Client: The target is a DUF3592 domain-containing protein from Xanthomonadaceae: MIFLGKPTRAKNALFAALCFLLSGMMFYSWAMFEGIPARTELRPASGRVTWVQDGKYGIKFALDGVPKSFDYASKGNAMGLVHDALSRPDRPVVTVLYDPSNPGGPIYSKDIYYGVFELSIAGKPFRSHVEIAEAWQTDENLAVWLGSFFVLGGIYLAWAAFHNRGAT

The starting nanobody, numbered sequentially along its chain, is: QVQLQESGGGLVQPGGSLRLSCAASGSVSSKNVMGWYRQTPGNQRELVATITSGGSIDYADSLKGRFTISRENAENTVYLQMNSLKPEDTAIYYCKYVKLIGPHRNIPYWGQGTQVTVSS

In silico complex, binder last:
Amino acid sequence: MIFLGKPTRAKNALFAALCFLLSGMMFYSWAMFEGIPARTELRPASGRVTWVQDGKYGIKFALDGVPKSFDYASKGNAMGLVHDALSRPDRPVVTVLYDPSNPGGPIYSKDIYYGVFELSIAGKPFRSHVEIAEAWQTDENLAVWLGSFFVLGGIYLAWAAFHNRGAT
Amino acid sequence: QVQLQESGGGLVQPGGSLRLSCAASGSVSSKNVMGWYRQTPGNQRELVATITSGGSIDYADSLKGRFTISRENAENTVYLQMNSLKPEDTAIYYCKYVKLIGPHRNIPYWGQGTQVTVSS
């Protein structure tokens, strides 16, 4: 629903409070982000890609001879490059480093996917652990910009509630 | 909230065997990962083995072939069979239950640990 009524002191104060709450959640998310798993905690798996599926939260795929499914999370701007590399018709050998301790997957599905934190194609590095770590950090840093936006919006709405009085 | 009950630790001579078990109860889920970790004093906790509710298994490279993880999904219970035990396997063994609640979100629960001692 689009806001249709006149601004009032109560509405401005409510929206200011919501802005500060959202800002707090955004800054908390950013402050608590500890990065991706250390490279020493990851395990390798290799094989030729058997299937690739783009999803809202990442690229899902599997490797021949590996009884696990993998997820390259949609962080940063390399999704298209990764999709194209995994979909190559010559099906090169792909090596991933995955986290065996904390896999994920959609809650409405039985499927479990292992997060990928390094990707090599035909024995050559394609997405390094550092590059993936930076992609995750870049997306988390967006929370600072969103939090700042909500701080400023909250300050404006609080000021408007105090000075404008509005229709009560 | 998940509670973990560990059992099966103890003292054993080198070359011997032990079977650890861990039963999860409370707000368990059908989509989870159970596993075993071990820790010696002054060191970080290290992975021993994991098994998903779908049956996917991982072992630490140095333990492959000696240790076997299995699970009973109906009882939310995981087992670790430890064979050919060496003194370097002496550690506190912790059960871990990971409840999968989203694409990139989970909740880990840890057991209290059970001591395994391998000495002559």
């Amino acid at each position: 629903m689009i806001f249709l009524g006149k601004p009032t002191r109560a509405k401005n104060a409510l929206f200011a409070a919501l802005c500060f709450l959202l800002s707090g959640m955004m800054f908390y998310s950013w402050a608590m982000f500890e990065g991706i798993p250390a490279r020493t905690e990851l395990r390798p798996a290799s094989g030729r890609v058997t299937w690739v599926q783009d999803g809202k939260y990442g690229i899902k795929f599997a490797l021949d001879g590996v009884p696990k499914s993998f997820d390259y999370a949609s962080k940063g701007n390399a999704m298209g490059l990764v999709h194209d590399a995994l979909s190559r018709p010559d099906r090169p050998v792909v090596t991933v480093l995955y986290d065996p301790s904390n896999p994920g997957g959609p809650i409405y599905s039985k499927d479990i996917y292992y997060g990928v934190f390094e990707l090599s194609i035909a024995g050559k590095p394609f997405r390094s652990h550092v590059e993936i770590a930076e992609a995750w950090q870049t997306d988390e840093n967006l929370a600072v910009w969103l939090g700042s936006f909500f701080v400023l919006g909250g300050i404006y709405l609080a000021w408007a509630a105090f000075h404008n009085r509005g229709a009560t | 909230q998940v509670q973990l009950q560990e059992s099966g630790g103890g003292l054993v001579q080198p070359g011997g065997s032990l079977r650890l078990s861990c039963a999860a109860s409370g707000s368990v889920s059908s989509k989870n990962v159970m596993g075993w970790y071990r820790q010696t004093p002054g060191n970080q906790r290290e992975l021993v083995a994991t098994i998903t509710s779908g049956g996917s298994i991982d072992y630490a490279d140095s333990l492959k072939g000696r240790f076997t993880i299995s699970r009973e999904n109906a009882e939310n219970t995981v087992y670790l069979q430890m064979n050919s035990l060496k003194p370097e396997d002496t550690a506190i063994y912790y059960c871990k239950y990971v409840k999968l609640i989203g694409p990139h979100r989970n909740i880990p629960y840890w057991g209290q640990g059970t001591q395994v001692t391998v000495s002559s």

Consultant: All structures and binding effects here are computational predictions, not measurements.

Client: Is Val33Trp/Thr50Tyr/Leu100Phe expected to increase the binder's affinity?

Consultant: No, a large decrease is expected, and no reliable complex emerges. In the parent sequence, Val33 and Leu100 rest on target Pro103, and Thr50 grazes target Pro100. Three aromatics may overcrowd this surface, though none can be blamed individually.

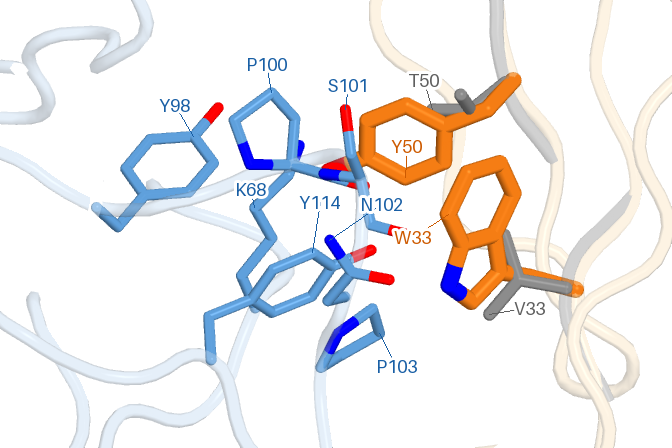
Thr50Tyr and Val33Trp overlaid on the earlier pose near target Pro100 and Pro103, with old side chains gray, new ones orange and target residues blue. Throughout, dashed lines are the polar contacts of just the one model drawn; the description keeps to bonds found in a majority of the models.

Client: Does Pro103Gly, in CDR3, give better affinity than the parent sequence?

Consultant: Yes, far better predicted affinity, so it carries forward. The proline packed on target Tyr57 and made a backbone hydrogen bond with target Gly105, whereas glycine only brushes target Gly104. Elsewhere, binder Lys31 gains packing on target Lys110 and binder Asn106 bonds to target Pro103, while some other contacts vanish. Removing the rigid ring may let the loop settle more comfortably.

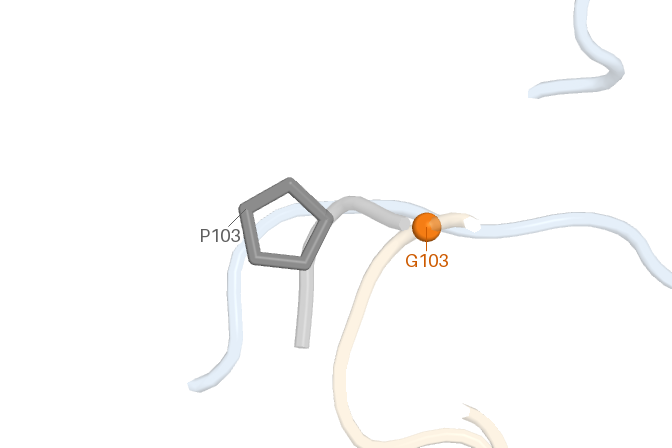
Pro103Gly, with the old binder overlaid on the new pose.

Client: Does the His104Arg variant still hold onto the target as well as before?

Consultant: Yes, about as well in the prediction, and the parent sequence stays. This CDR3 histidine lies against target Trp136, while arginine finds no lasting partner. That packing seems to contribute little here.

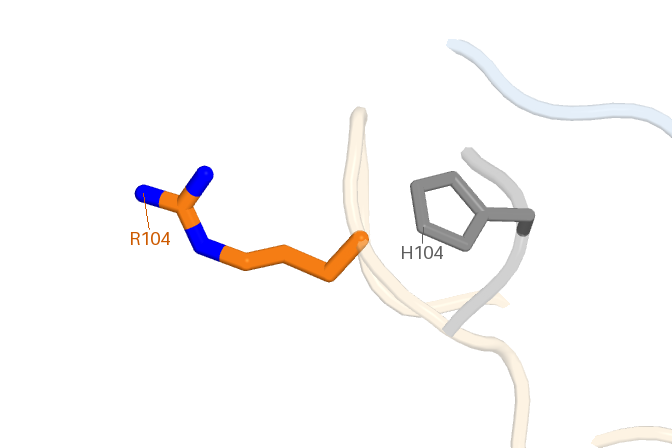
His104Arg, with the old binder overlaid on the new pose.

Client: Would you rate Asp58Leu as positive, negative or null for affinity?

Consultant: Negative, by the prediction. Asp58, in CDR2, forms salt bridges with target Arg43 and Lys68 and a hydrogen bond with target Tyr98. Leucine keeps the packing but can make none of these bonds, which probably explains the loss. The binder also shifts, breaking two of its Lys31 hydrogen bonds.

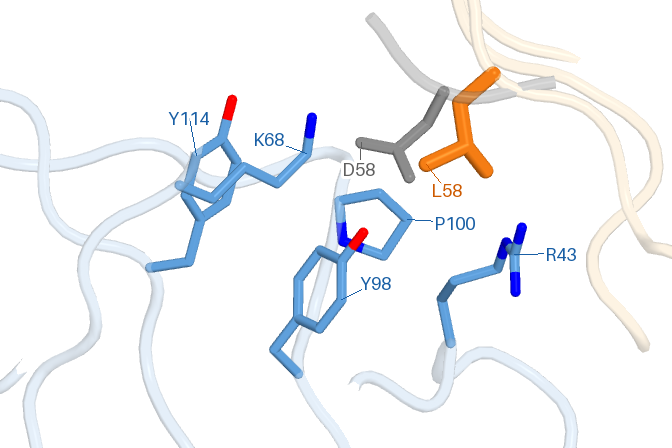
Asp58Leu beside target Arg43, Lys68 and Tyr98.

Client: Does the Lys31Gly/Thr50Lys variant lose affinity?

Consultant: Yes, a large loss is predicted, with no dependable pose. Lys31, in CDR1, hydrogen-bonds to the backbone of target Pro106, Ser109 and Asp111, which a glycine has no side chain to reach. Lysine at 50 also brings a long, charged group near target Pro100. Either could be responsible.

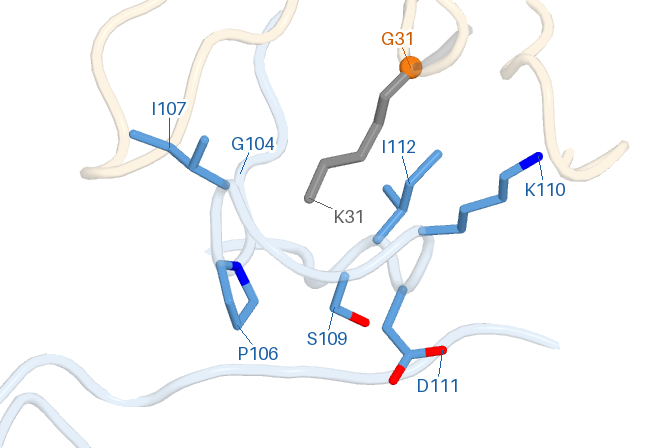
Lys31Gly overlaid on the earlier pose near target Pro106, Ser109 and Asp111.

Client: Is Gly54Val/Asp58Val expected to increase affinity?

Consultant: No, a large decrease is expected. In CDR2, Val54 gains packing on target Ile112, but Val58 gives up both salt bridges and the bond to target Tyr98. That echoes the leucine result, although the edit at 54 may contribute.

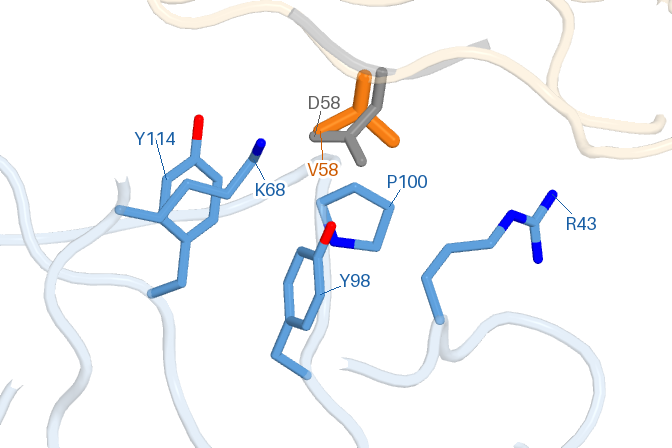
Asp58Val near target Arg43, Lys68 and Tyr98.

Client: Does Gly103Ile/Arg105His give better affinity?

Consultant: No, poorer predicted affinity. Ile103 adds packing on target Gly105, while His105 loses the arginine's faint contact with target Ser29. These small differences do not explain the decline.

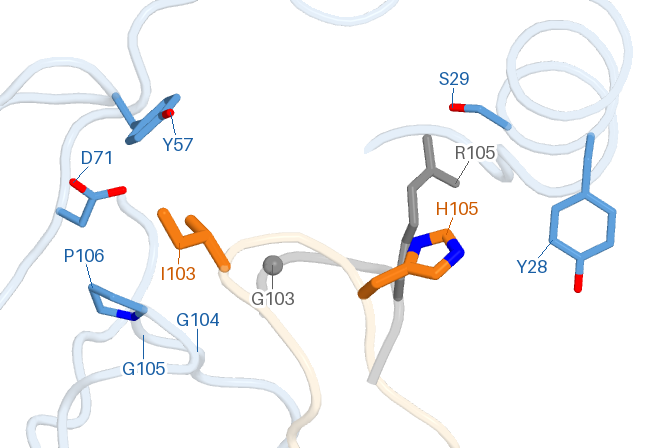
Gly103Ile and Arg105His near target Ser29, Gly104 and Gly105.

Client: Does the Thr50Ser/Ser56Asp/Ile57Leu variant hold on as well as before?

Consultant: Yes, it is modelled as about equal, so the parent sequence stays. Among these CDR2 residues, Asp56 forms a salt bridge with target Lys68 and keeps a hydrogen bond to target Tyr114. Leu57 loses the backbone bond to that lysine, and Ser50 remains marginal. The pose shifts and binder Lys31 loses two bonds, so gains and losses may cancel.

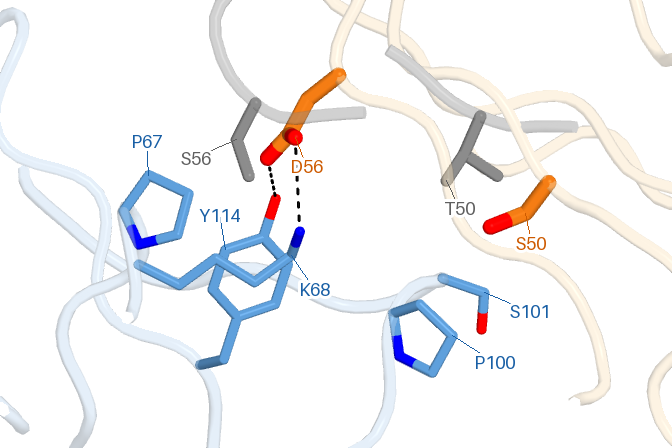
Ser56Asp and Thr50Ser near target Lys68, Pro100 and Tyr114.

Client: How do you rate Asp58Tyr?

Consultant: Strongly negative, as predicted affinity goes. Tyrosine packs on target Arg43 and Pro100, but both salt bridges and the bond to target Tyr98 disappear. The binder moves, again loosening its Lys31. A bulky neutral ring seems ill suited to this positively charged patch.

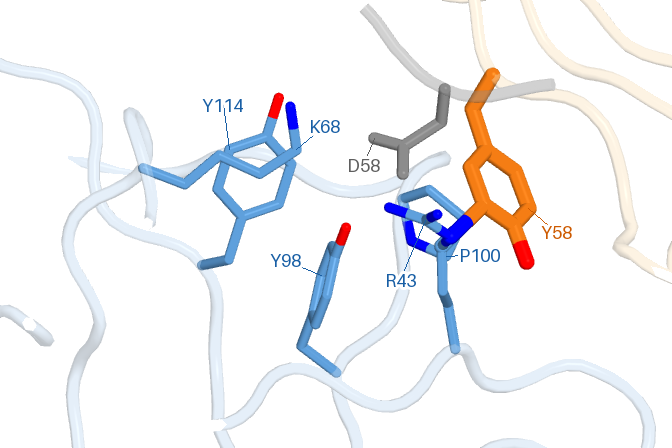
Asp58Tyr beside target Arg43, Lys68 and Pro100.

Client: Does the Leu100Ile/Gly103Ser variant lose affinity?

Consultant: No, it gains predicted affinity and becomes the parent sequence. In CDR3, Ile100 keeps leucine's packing on target Pro103 and Ile112 and adds target Gly104. Ser103 and binder Gly102 both gain backbone hydrogen bonds with target Gly105. A closer fit between the loops is plausible, but the two edits' shares are unknown.

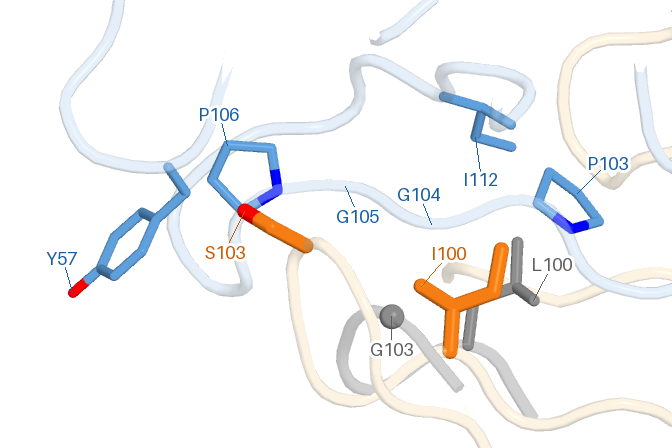
Leu100Ile and Gly103Ser beside target Pro103, Gly104, Gly105 and Ile112.

Client: Is Ser53Ala/Tyr59Val expected to increase affinity?

Consultant: No, little change is expected, and neither edit is kept. Position 53 only skims target Ile112 either way. Position 59 bonds to target Arg43 through its backbone, which valine supplies just as tyrosine does.

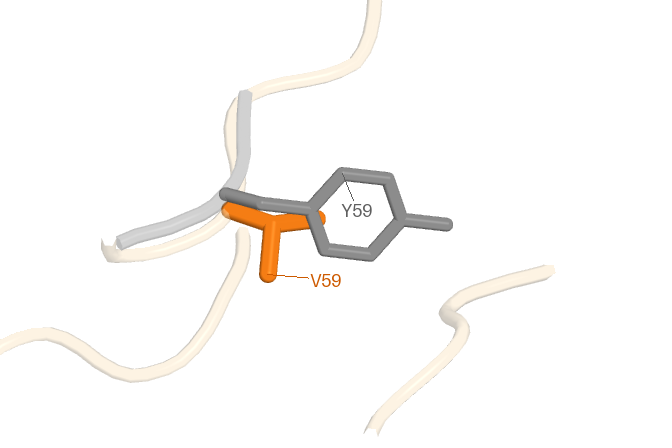
Tyr59Val in the binder's CDR2.

Client: Does Thr52Tyr/Ile100Asn give better affinity?

Consultant: No, much poorer predicted affinity, with no convincing placement on the target. Both original residues pack on target Ile112. Tyrosine may be too large there, or asparagine too polar for the surface Ile100 covers.

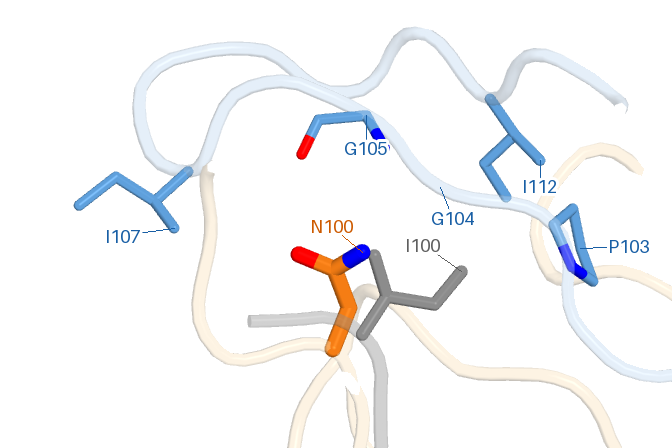
Ile100Asn overlaid on the earlier pose near target Pro103, Gly104 and Ile112.

Client: Does the Thr50Val/Asp58Tyr/Ser103Thr variant hold on as well as before?

Consultant: No, it is predicted to hold far less well. Val50 gains packing on target Pro100 and Ser101, and Thr103 keeps the backbone bond to target Gly105. Tyr58 hydrogen-bonds to target Arg43 but forfeits both salt bridges. It is the likeliest cause, having been very costly alone.

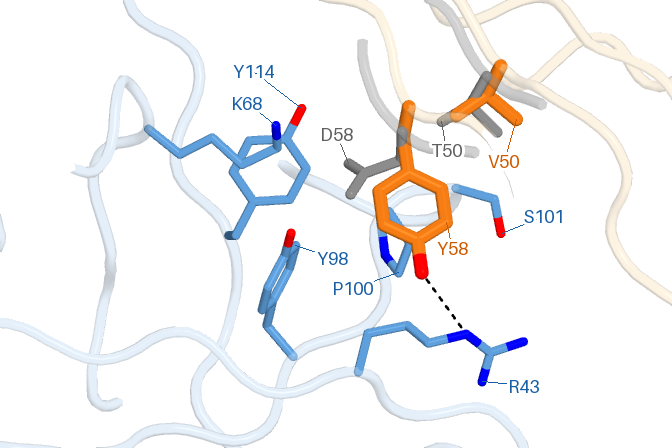
Asp58Tyr and Thr50Val near target Arg43, Lys68, Pro100 and Ser101.

Client: What is your rating for Lys31Tyr/Val98Asp/Ser103Met?

Consultant: Strongly negative in the prediction, which yields no trustworthy complex. Tyrosine is unlikely to reproduce Lys31's bonds to the target backbone. Asp98 puts a charge where valine grazed target Ser101 and Asn102, and Met103 adds bulk beside target Gly105. Their effects cannot be separated.

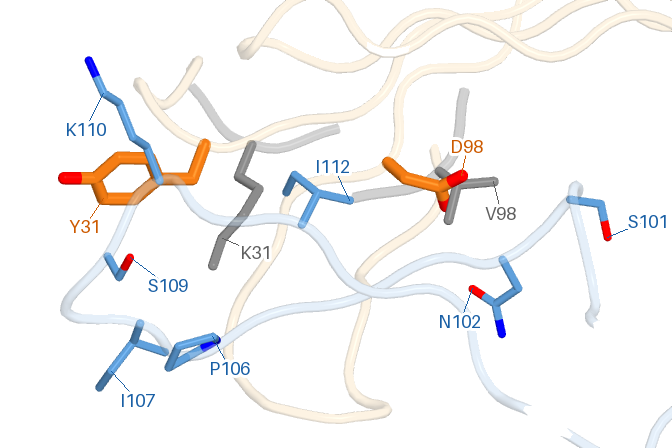
Lys31Tyr and Val98Asp overlaid on the earlier pose near target Asn102, Pro106 and Ser109.

Client: Does the Ser53Asp/Ile57Leu variant lose affinity?

Consultant: Yes, a loss is predicted. Asp53 still just brushes target Ile112, and Leu57 keeps the backbone bond to target Lys68. Binder Lys31 loses its bond to target Gly105, but the contacts offer no clear explanation.

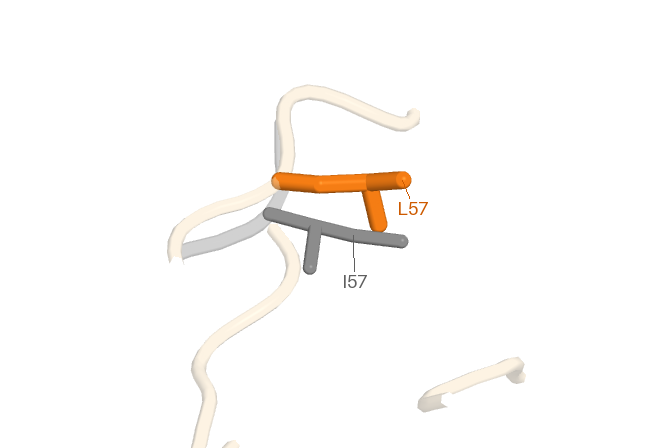
Ile57Leu in the binder's CDR2.

Client: Is Gly54Glu/Asp58Glu expected to increase affinity?

Consultant: No, a large decrease is expected. Glu58 keeps both salt bridges and the bond to target Tyr98, and Glu54 gains packing and a hydrogen bond at target Ile112. However, binder Lys31 and Ile57 each lose a bond. The longer acid at 58, or the loss of glycine's flexibility at 54, may strain CDR2.

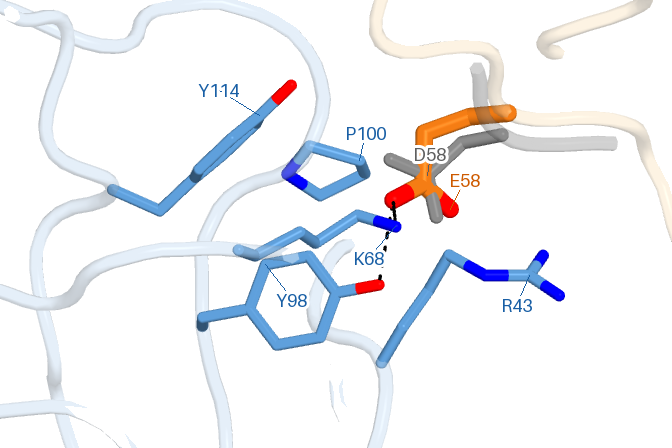
Asp58Glu beside target Arg43, Lys68 and Tyr98.

Client: Does Gly102Met/His104Arg/Pro108Lys give better affinity?

Consultant: Yes, better predicted affinity, and all three edits carry forward. CDR3 changes partners: binder residues 102 and 103 let go of target Gly105, and position 104 leaves target Tyr57 and Asp71. Arg104 now packs on target Phe33, Pro37, Phe117 and Trp136 and forms a salt bridge with target Asp99. Lys108, where proline had no steady contact, pairs with target Glu34, and binder Arg105 bonds to target Ser29.

Arginine suits a mixed aromatic and acidic surface, yet His104Arg alone was neutral in an earlier parent sequence. The gain probably depends on the surrounding loop sequence.

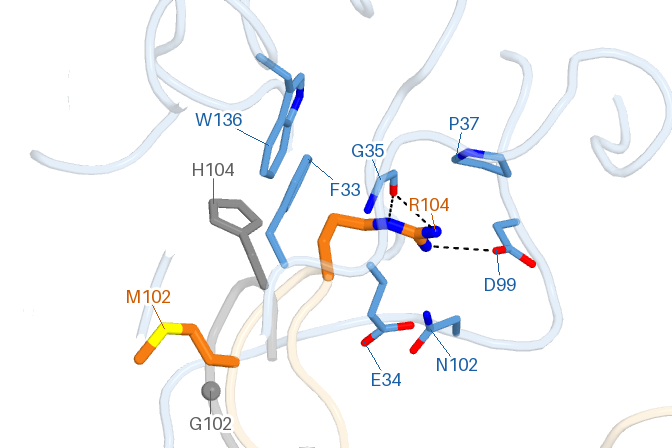
His104Arg and Gly102Met near target Phe33, Glu34, Asp99 and Trp136, with the old binder overlaid on the new pose.

Client: Does the Ile100Tyr/Arg105Asn variant hold on as well as before?

Consultant: No, it is predicted to hold less well. Arg105 packs on target Met32 and Phe33, bonds to target Ser29 and forms a salt bridge with target Glu140. The shorter, neutral asparagine keeps none of this. Tyr100 gains a bond to target Gly105 but leaves target Ile112, and the pose shifts, stripping hydrogen bonds from binder Lys31. Either edit could contribute.

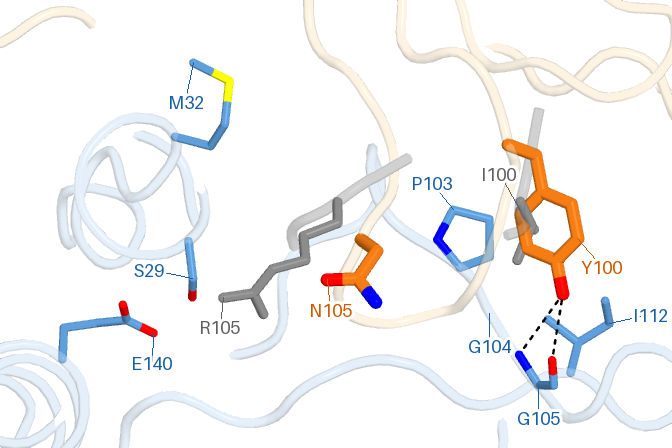
Arg105Asn and Ile100Tyr near target Ser29, Ile112 and Glu140.

Client: Which design is best overall?

Consultant: The one carrying Leu100Ile/Gly102Met/Pro103Ser/His104Arg/Pro108Lys, all in CDR3. It has a confidently modelled interface and far better predicted affinity than the start: QVQLQESGGGLVQPGGSLRLSCAASGSVSSKNVMGWYRQTPGNQRELVATITSGGSIDYADSLKGRFTISRENAENTVYLQMNSLKPEDTAIYYCKYVKIIMSRRNIKYWGQGTQVTVSS

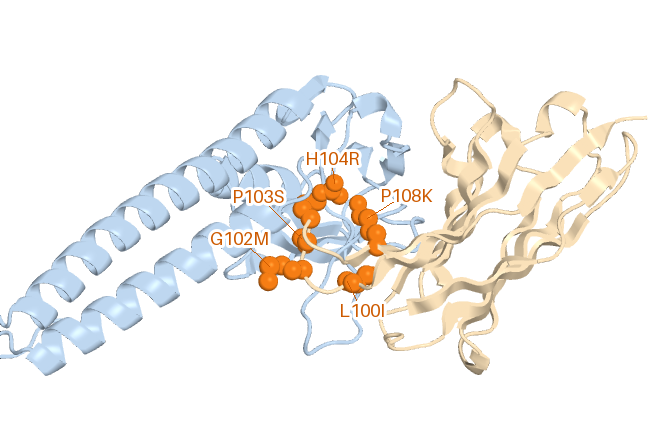
The final complex, with the target pale blue, the binder pale orange and the side chains that differ from the start as orange spheres.

Client: What does this target want from a binder?

Consultant: The predictions favor a short acid at binder position 58, between target Arg43, Lys68 and Tyr98. Every variant replacing that aspartate fares worse. They also favor Lys31, bonding to the target backbone between Gly105 and Asp111, although it is never edited alone.

In CDR3, they favor an aliphatic residue at 100 against target Ile112, and glycine or serine at 103 over proline. The best loop presents Arg104, Arg105 and Lys108 to target Asp99, Glu140 and Glu34, with the arginines also lying on aromatic rings.

They disfavor neutral replacements at 58 and, less certainly because those edits come in groups, added bulk at binder positions 33, 50, 52, 54 and 100. Extra contacts offer little predicted benefit when they come at the expense of Asp58's or Lys31's bonds.